# Nanobody design against a ribonuclease A-domain protein

The target was a ribonuclease A-domain-containing protein from Percomorphaceae.

Target sequence: MRIKQSPIKFLKRHLPSGTPDSVDYNEWEKFIKSLGGCDRPTQSFLHPKDLDRVRAVCSDEGGKVFKDNLCISQQPFTFVTVRSTPGTCGIRKVEQERKHLILACEVLENQCVPVHFEGNPTDQRPSNNHDVSTPCFIVDKLFL

Starting nanobody, numbered sequentially along the chain: EVQLVESGGGLVQAGGSLRLSCVASGIDIEKLLIAWYRQPPGNERDWVATIYGDDITYADSVKGRFTVSRDNAKNTLYLQMNSLEPEDTATYYCWDFFRGIWGQGTLVTVSS

Co-folded model of the target and the binder:
């Protein structure tokens, strides 16, 4: 039931292998088609080499609590956002971005891990007001 | 307590093969989402491969030469490395996605 959730789907959507190393539209169109389609007209891709850094966004090593179960990364990431035409997968735009990640975090296997790419359209930055504790565990329950 | 321990590294000639092991303790390896990473001497850590469920993905630089497999009875993940090149020289680590835990690493040296 919850096995369909979340970090595996998140990783397949956002950290697939074989992403082009460029912003070439032909390479990206081929790639998007190989993923099984383009029903989502905007897709963002991180490189699998950053997997450990992505996981850390849901911990005090790499992130801060942004809001509710969302964490914002303490360091920026470079990723590619692809806009395509649903159905045909024709590429409308390929943009390399450098922004802090905002990820939803959930408890799976007693660990707080990323399960959703929230996006950061307004280029939010981590701040002193953001809590460094994880969103998934209530620290009070473990200690206080 | 969950631990990962790598082994099987050593010195090998270019064109040769090695099989690395990552033994998990404290949890069943089939429940882990594990990546292999490597760190060449004096360089940044590189991603090599990830296994989660039935899905295995590889870095382009190792695809076709390296193979990941899992033996649940031995609680062990393997990295079979074939057609080794001097550029494969590195310390190899397994890493658990859920806990963020690294093994201690095992050194592979490929001589020309």
């Amino acid at each position: 039931m919850r096995i369909k959730q979340s970090p595996i789907k998140f990783l397949k959507r956002h950290l697939p292998s074989g992403t082009p190393d460029s912003v070439d539209y032909n390479e990206w169109e081929k790639f998007i088609k190989s993923l099984g389609g383009c029903d989502r007209p905007t897709q963002s891709f991180l490189h699998p080499k950053d997997l450990d850094r992505v996981r850390a966004v849901c911990s005090d090593e790499g992130g801060k609590v942004f809001k509710d179960n969302l964490c914002i990364s303490q360091q920026p990431f470079t990723f590619v956002t692809v806009r395509s035409t649903p159905g045909t997968c024709g590429i409308r735009k390929v943009e390399q971005e450098r922004k802090h990640l905002i990820l939803a975090c959930e408890v799976l296997e007693n660990q707080c891990v990323p399960v959703h790419f929230e996006g950061n359209p307004t280029d939010q930055r981590p701040s002193n007001n953001h809590d460094v504790s994880t969103p998934c565990f209530i620290v009070d329950k473990l200690f206080l | 307590e969950v631990q990962l321990v790598e082994s099987g590294g050593g010195l090998v000639q270019a064109g040769g093969s090695l099989r690395l092991s990552c033994v998990a303790s404290g949890i069943d390896i089939e429940k882990l989402l594990i990546a292999w990473y490597r760190q060449p001497p004096g360089n940044e850590r590189d991603w090599v491969a990830t296994i989660y469920g039935d899905d295995i993905t590889y870095a382009d630089s190792v695809k076709g030469r390296f193979t990941v497999s899992r033996d649940n009875a031995k609680n062990t993940l393997y990295l079979q490395m074939n057609s080794l090149e001097p550029e494969d020289t590195a310390t190899y680590y397994c890493w658990d996605f859920f806990r963020g835990i690294w093994g201690q690493g095992t050194l592979v040296t490929v001589s020309s």

All structures and binding outcomes here were computed, not measured.

## R99D

Arg99, in the binder's CDR3, lay against target Gln111. Relative to the starting baseline, R99D greatly weakened the predicted association. The candidate could not be placed reliably, so repulsion from nearby target Glu109 was only a possible explanation.

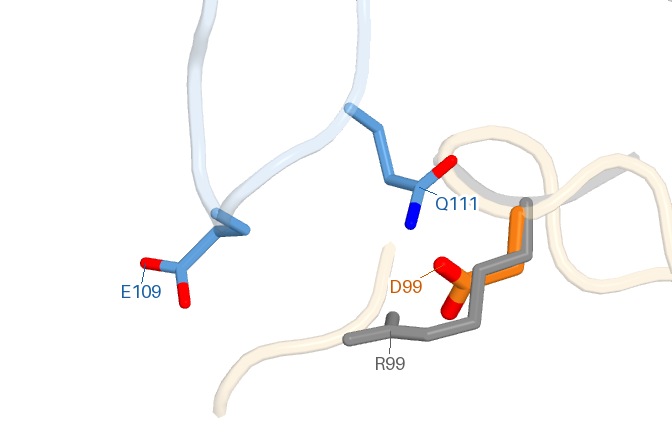
R99D laid onto the earlier pose, with the old side chain in gray, the new one in orange and target Glu109 and Gln111 in blue. The close-ups each come from a single predicted structure, whose polar contacts are dashed; some don't hold up in repeat predictions, and the text doesn't count them.

## R99E

R99E replaced the same arginine beside target Gln111 with a longer acid. It left the modelled hold looser than the baseline's. Again no dependable pose emerged, and the two results suggested that negative charge was unwelcome here.

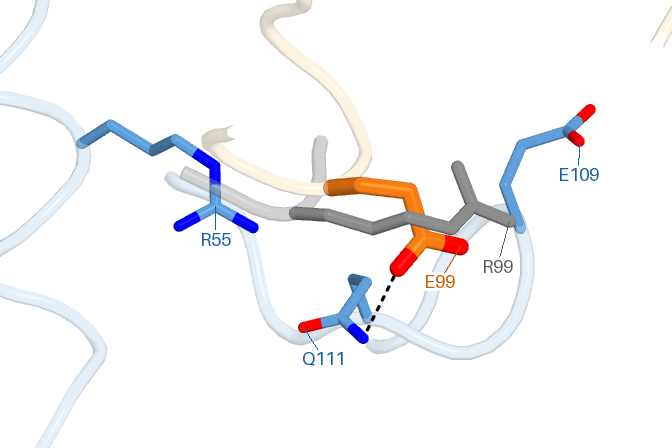
R99E with target Arg55, Glu109 and Gln111.

## R99F

R99F exchanged the arginine on target Gln111 for an aromatic residue. This candidate was expected to bind more tightly and became the baseline. Phe99 kept the same partner, perhaps offering it a broader, less flexible surface.

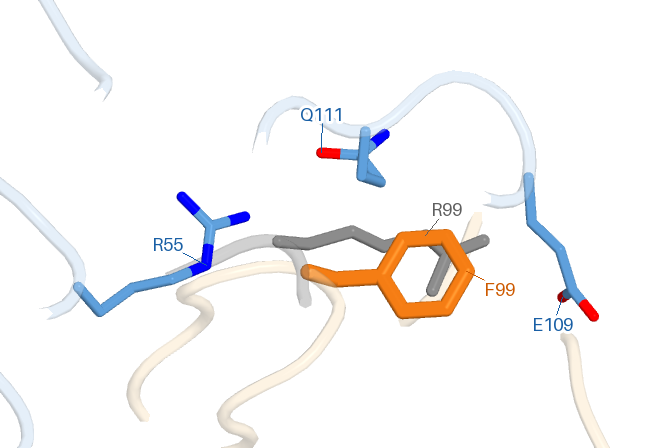
R99F with target Arg55, Glu109 and Gln111.

## T57S and F99K

T57S shortened a CDR2 residue touching target Ser17, while F99K replaced the ring on target Gln111. On the predictions, I judged the pair a loss for binding. Both contacts survived, and Lys99 added a hydrogen bond to the backbone of target Glu109, but binder Phe97 left target Pro7. The new bond may not have repaid the loss of the ring, although neither mutation was tested alone.

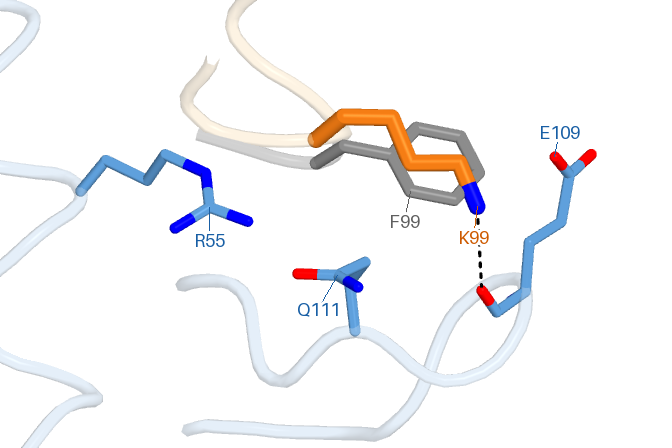
F99K with target Arg55, Glu109 and Gln111.

## L33T and F98G

In this baseline, CDR1 Leu33 only grazed target Ile8, Leu11 and Leu51, and CDR3 Phe98 hydrogen-bonded through its backbone to target Arg55. Together, L33T and F98G made for a much worse predicted binder.

Thr33 met target Leu11, and Gly98 kept the backbone bond. Binder Tyr52 gained a hydrogen bond to the backbone of target Leu15 but lost Ile8, while binder Phe97 lost target Pro7 and Val113. Reduced nonpolar packing was a plausible cause, though it could not be assigned to either mutation.

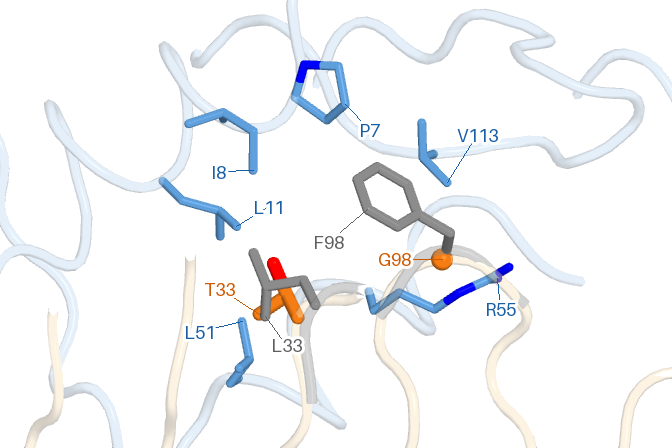
F98G and L33T with target Pro7, Ile8, Leu11, Leu51, Arg55 and Val113.

## W95I

W95I replaced a CDR3 tryptophan that spanned target Leu51, Asp52 and Arg55. The computed grip loosened sharply. Ile95 reached only Leu51, and the pose shifted. Binder Tyr37 gained target Pro48 and Leu51 but lost its packing against Asp52 and its bond to that residue's backbone. Binder Trp47 also left target Lys49. The broad indole probably helped seat the neighbouring framework.

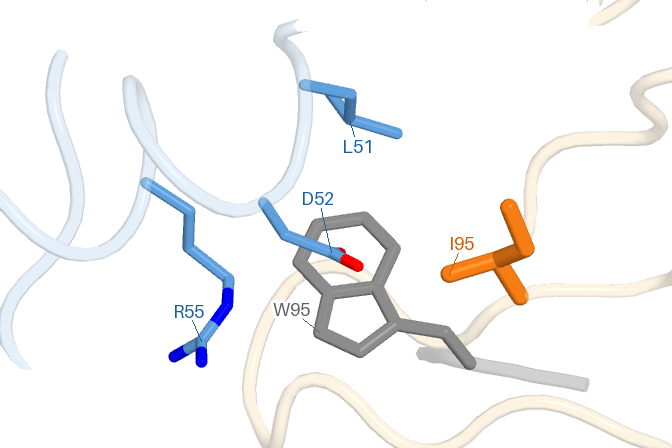
W95I with target Leu51, Asp52 and Arg55.

## F98D

F98D put an acid at the binder position whose backbone bonded to target Arg55. Relative to the baseline, it severely weakened the modelled association. No trustworthy pose was found. A carboxylate may have been costly to place near the target's nonpolar Pro7 and Val113.

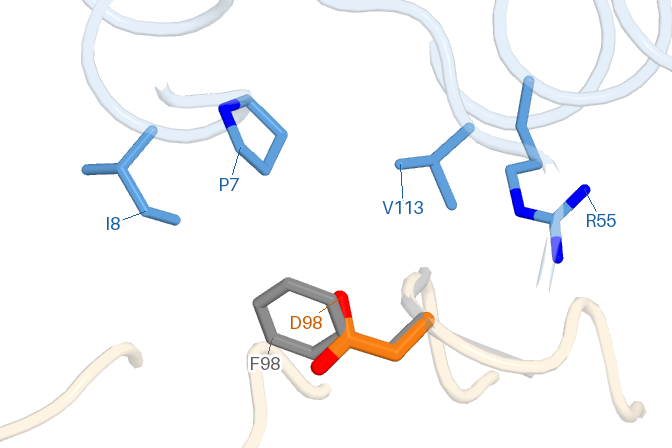
F98D laid onto the earlier pose, with target Pro7, Ile8, Arg55 and Val113.

## F97Y

CDR3 Phe97 sat among target Pro7, Leu11, Leu51, Arg55, Val113 and Pro114, with its backbone bonded to Arg55. Adding a hydroxyl through F97Y left the predicted hold far looser. Tyr97 gained a hydrogen bond to the backbone of Pro114 but lost Pro7 and Leu11. This largely nonpolar pocket apparently accommodated the hydroxyl only at the expense of packing.

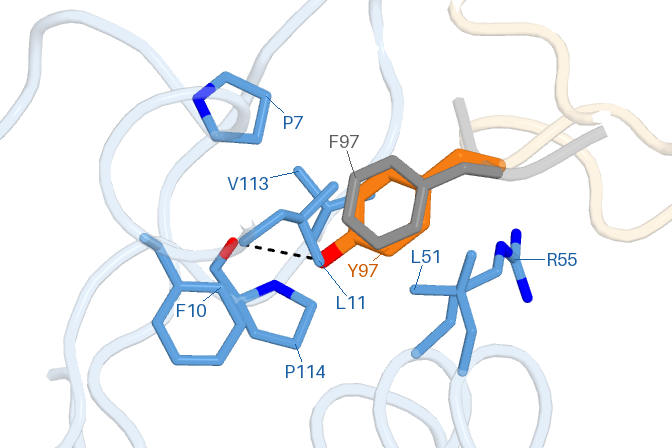
F97Y with target Pro7, Phe10, Leu11, Leu51, Arg55, Val113 and Pro114.

## F98Q

F98Q substituted a neutral amide for binder Phe98, whose steady contact was its backbone bond to target Arg55. The candidate was expected to bind less tightly than the baseline. That bond persisted, so the contacts did not explain the decline.

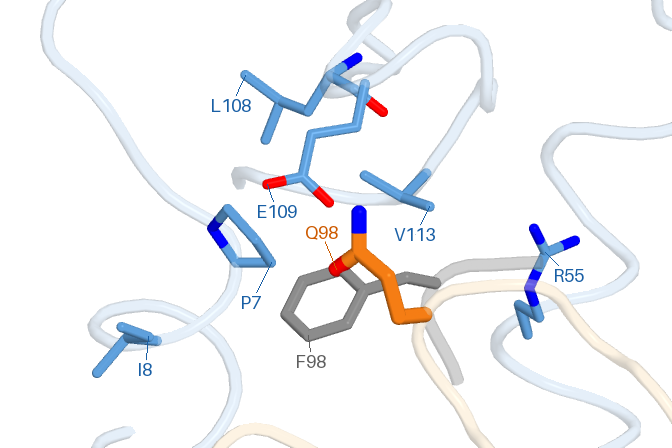
F98Q with target Pro7, Ile8, Arg55, Leu108, Glu109 and Val113.

## F98W

F98W enlarged the ring on the same residue, backbone-bonded to target Arg55. I counted it a loss for predicted binding. Trp98 retained the bond and added contact with target Pro7. The larger ring may have fitted less comfortably, but the contacts showed no clear penalty.

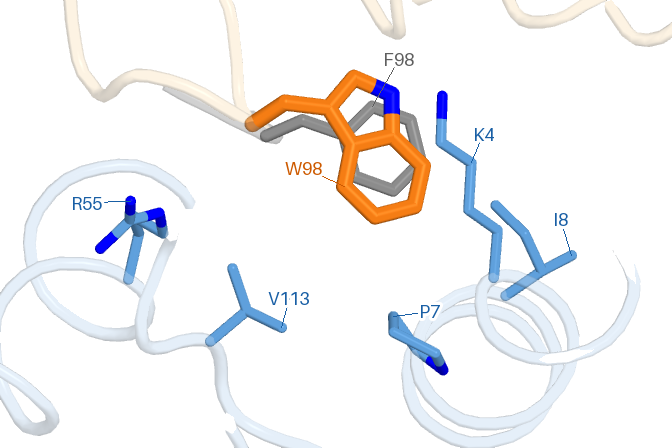
F98W with target Lys4, Pro7, Ile8, Arg55 and Val113.

## F99G

F99G removed the binder side chain resting on target Gln111. In the model, it made for a much worse binder. Gly99 only brushed target Arg55 and Gln111. Lost surface and a more flexible CDR3 could both have contributed.

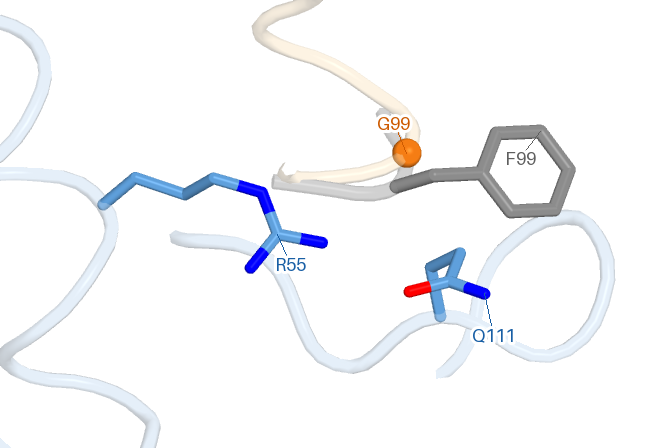
F99G with target Arg55 and Gln111.

## F97L

F97L placed a smaller hydrophobic residue in the pocket formed by target Pro7, Leu11, Leu51, Arg55, Val113 and Pro114. The predicted grip loosened greatly. Leu97 kept only the packing and backbone bond with Arg55. Together with F97Y, this suggested that the pocket needed both the reach of phenylalanine and its nonpolar tip.

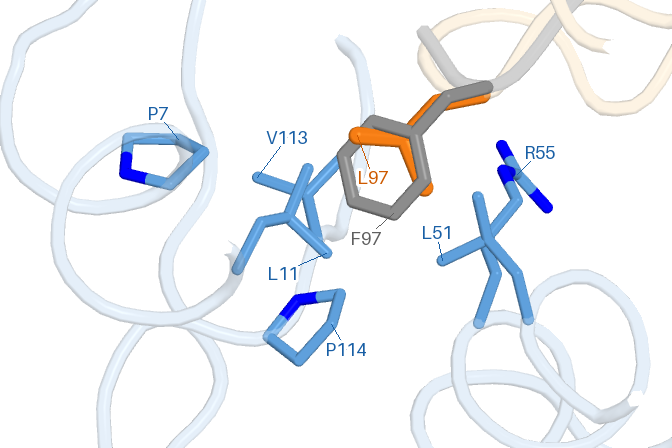
F97L with target Pro7, Leu11, Leu51, Arg55, Val113 and Pro114.

## L32Y and Y52F

L32Y changed a CDR1 residue with no consistent target contact, and Y52F removed the hydroxyl from a CDR2 ring touching target Ile8. The pair strengthened the computed association and became the baseline.

Tyr32 still had no steady partner, whereas Phe52 touched target Ile8 and Leu11. Binder Leu33 and Thr50 gained target Leu51, and binder Asp55 replaced Thr57 against target Ser17. Binder Phe97 lost target Pro7 and Val113. Better coverage of the two target leucines may have outweighed those losses, but the mutations' contributions were not separated.

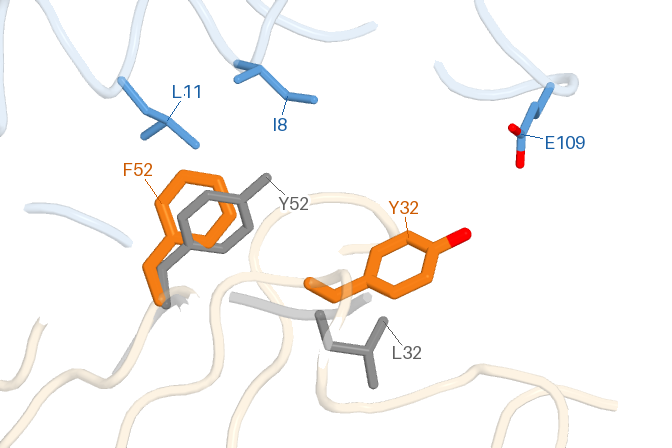
Y52F and L32Y, with the old binder laid onto the new pose beside target Ile8, Leu11 and Glu109.

## F98Y

Binder Phe98 now lay against target Leu108, Glu109, Gln111 and Val113, besides bonding to Arg55. F98Y left the modelled hold looser than the baseline's. Tyr98 kept Gln111 and the Arg55 bond, touched target Pro7 and hydrogen-bonded to the backbone of Leu108, but gave up its other packing. As at position 97, a new polar bond seemed a poor trade for the ring's fit.

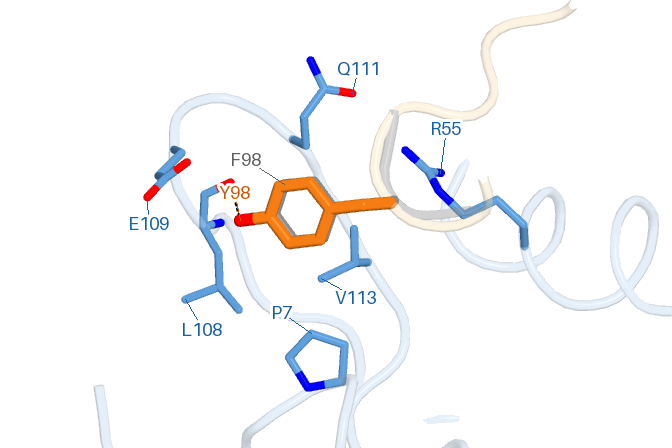
F98Y with target Pro7, Arg55, Leu108, Glu109, Gln111 and Val113.

## L33P

L33P introduced proline into CDR1 where leucine touched target Leu11 and Leu51. The candidate was predicted to bind more tightly and became the baseline. Pro33 kept both contacts. Binder Tyr32 now reached target Pro7 and Ile8, and binder Phe52 added target Lys12, although binder Thr50 lost target Leu51. Proline's restricted backbone may have shaped the loop so that Tyr32 faced the target.

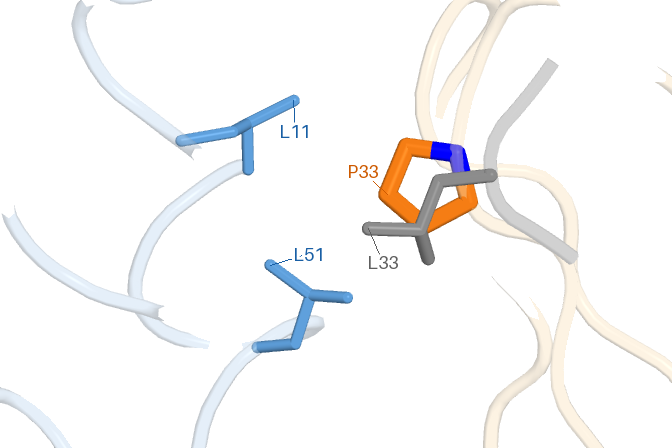
L33P with target Leu11 and Leu51.

## T57A

T57A trimmed binder Thr57, which in this baseline again touched target Ser17. I rated it about neutral for predicted binding, and the baseline was retained. Ala57 touched target Pro48 instead, and binder Asp55 also left Ser17, suggesting that these contacts contributed little or were easily replaced.

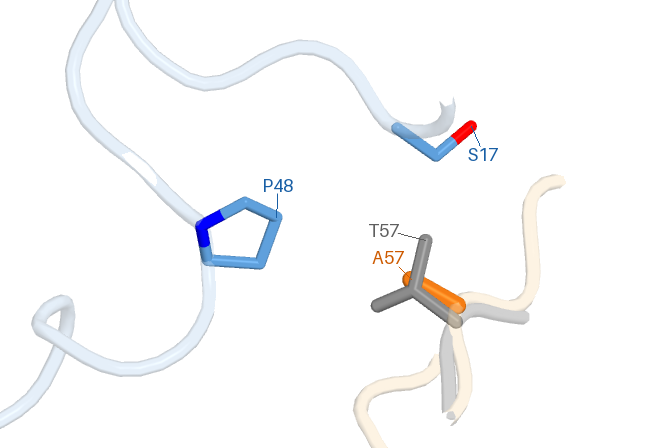
T57A with target Ser17 and Pro48.

## Final design: L32Y, L33P, Y52F and R99F

The best design carried these four mutations. It was predicted to bind far better than the starting nanobody, and its interface was modelled with confidence.

Final sequence: EVQLVESGGGLVQAGGSLRLSCVASGIDIEKYPIAWYRQPPGNERDWVATIFGDDITYADSVKGRFTVSRDNAKNTLYLQMNSLEPEDTATYYCWDFFFGIWGQGTLVTVSS

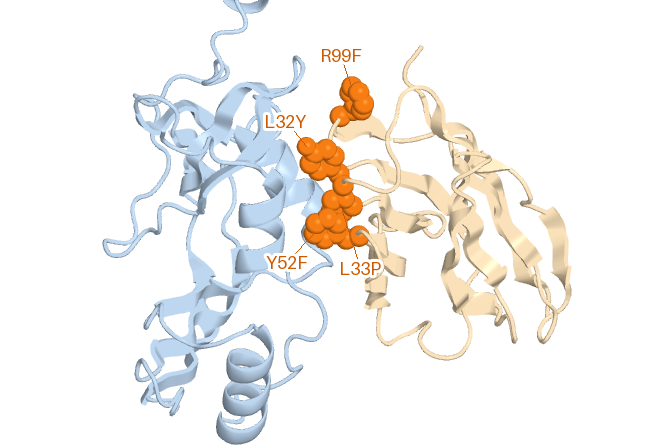
The final complex, with the target in pale blue, the binder in pale orange and the side chains that differ from the start as orange spheres.

## What the predictions favored

The predictions favored an aromatic CDR3. Binder Trp95 covered target Leu51, Asp52 and Arg55, while Phe97 filled the pocket around target Leu11 and Pro114. Phe98 lay along target Leu108, Glu109, Gln111 and Val113, and Phe99 rested on Gln111. Phenylalanine outperformed every alternative tried at positions 97 to 99.

They also favored the binder combination of Tyr32, Pro33 and Phe52 over the nonpolar patch of target Pro7, Ile8, Leu11 and Leu51. Position 57 tolerated alanine. Framework Tyr37 and Trp102 met target Asp52, and framework Trp47 covered target His47, Pro48 and Lys49, though these three binder positions were never varied.

The changes to avoid, on these predictions, were acids at binder positions 98 and 99, smaller side chains in place of the CDR3 rings, tryptophan at 98, and hydroxyls at 97 or 98 that gained a hydrogen bond while giving up packing.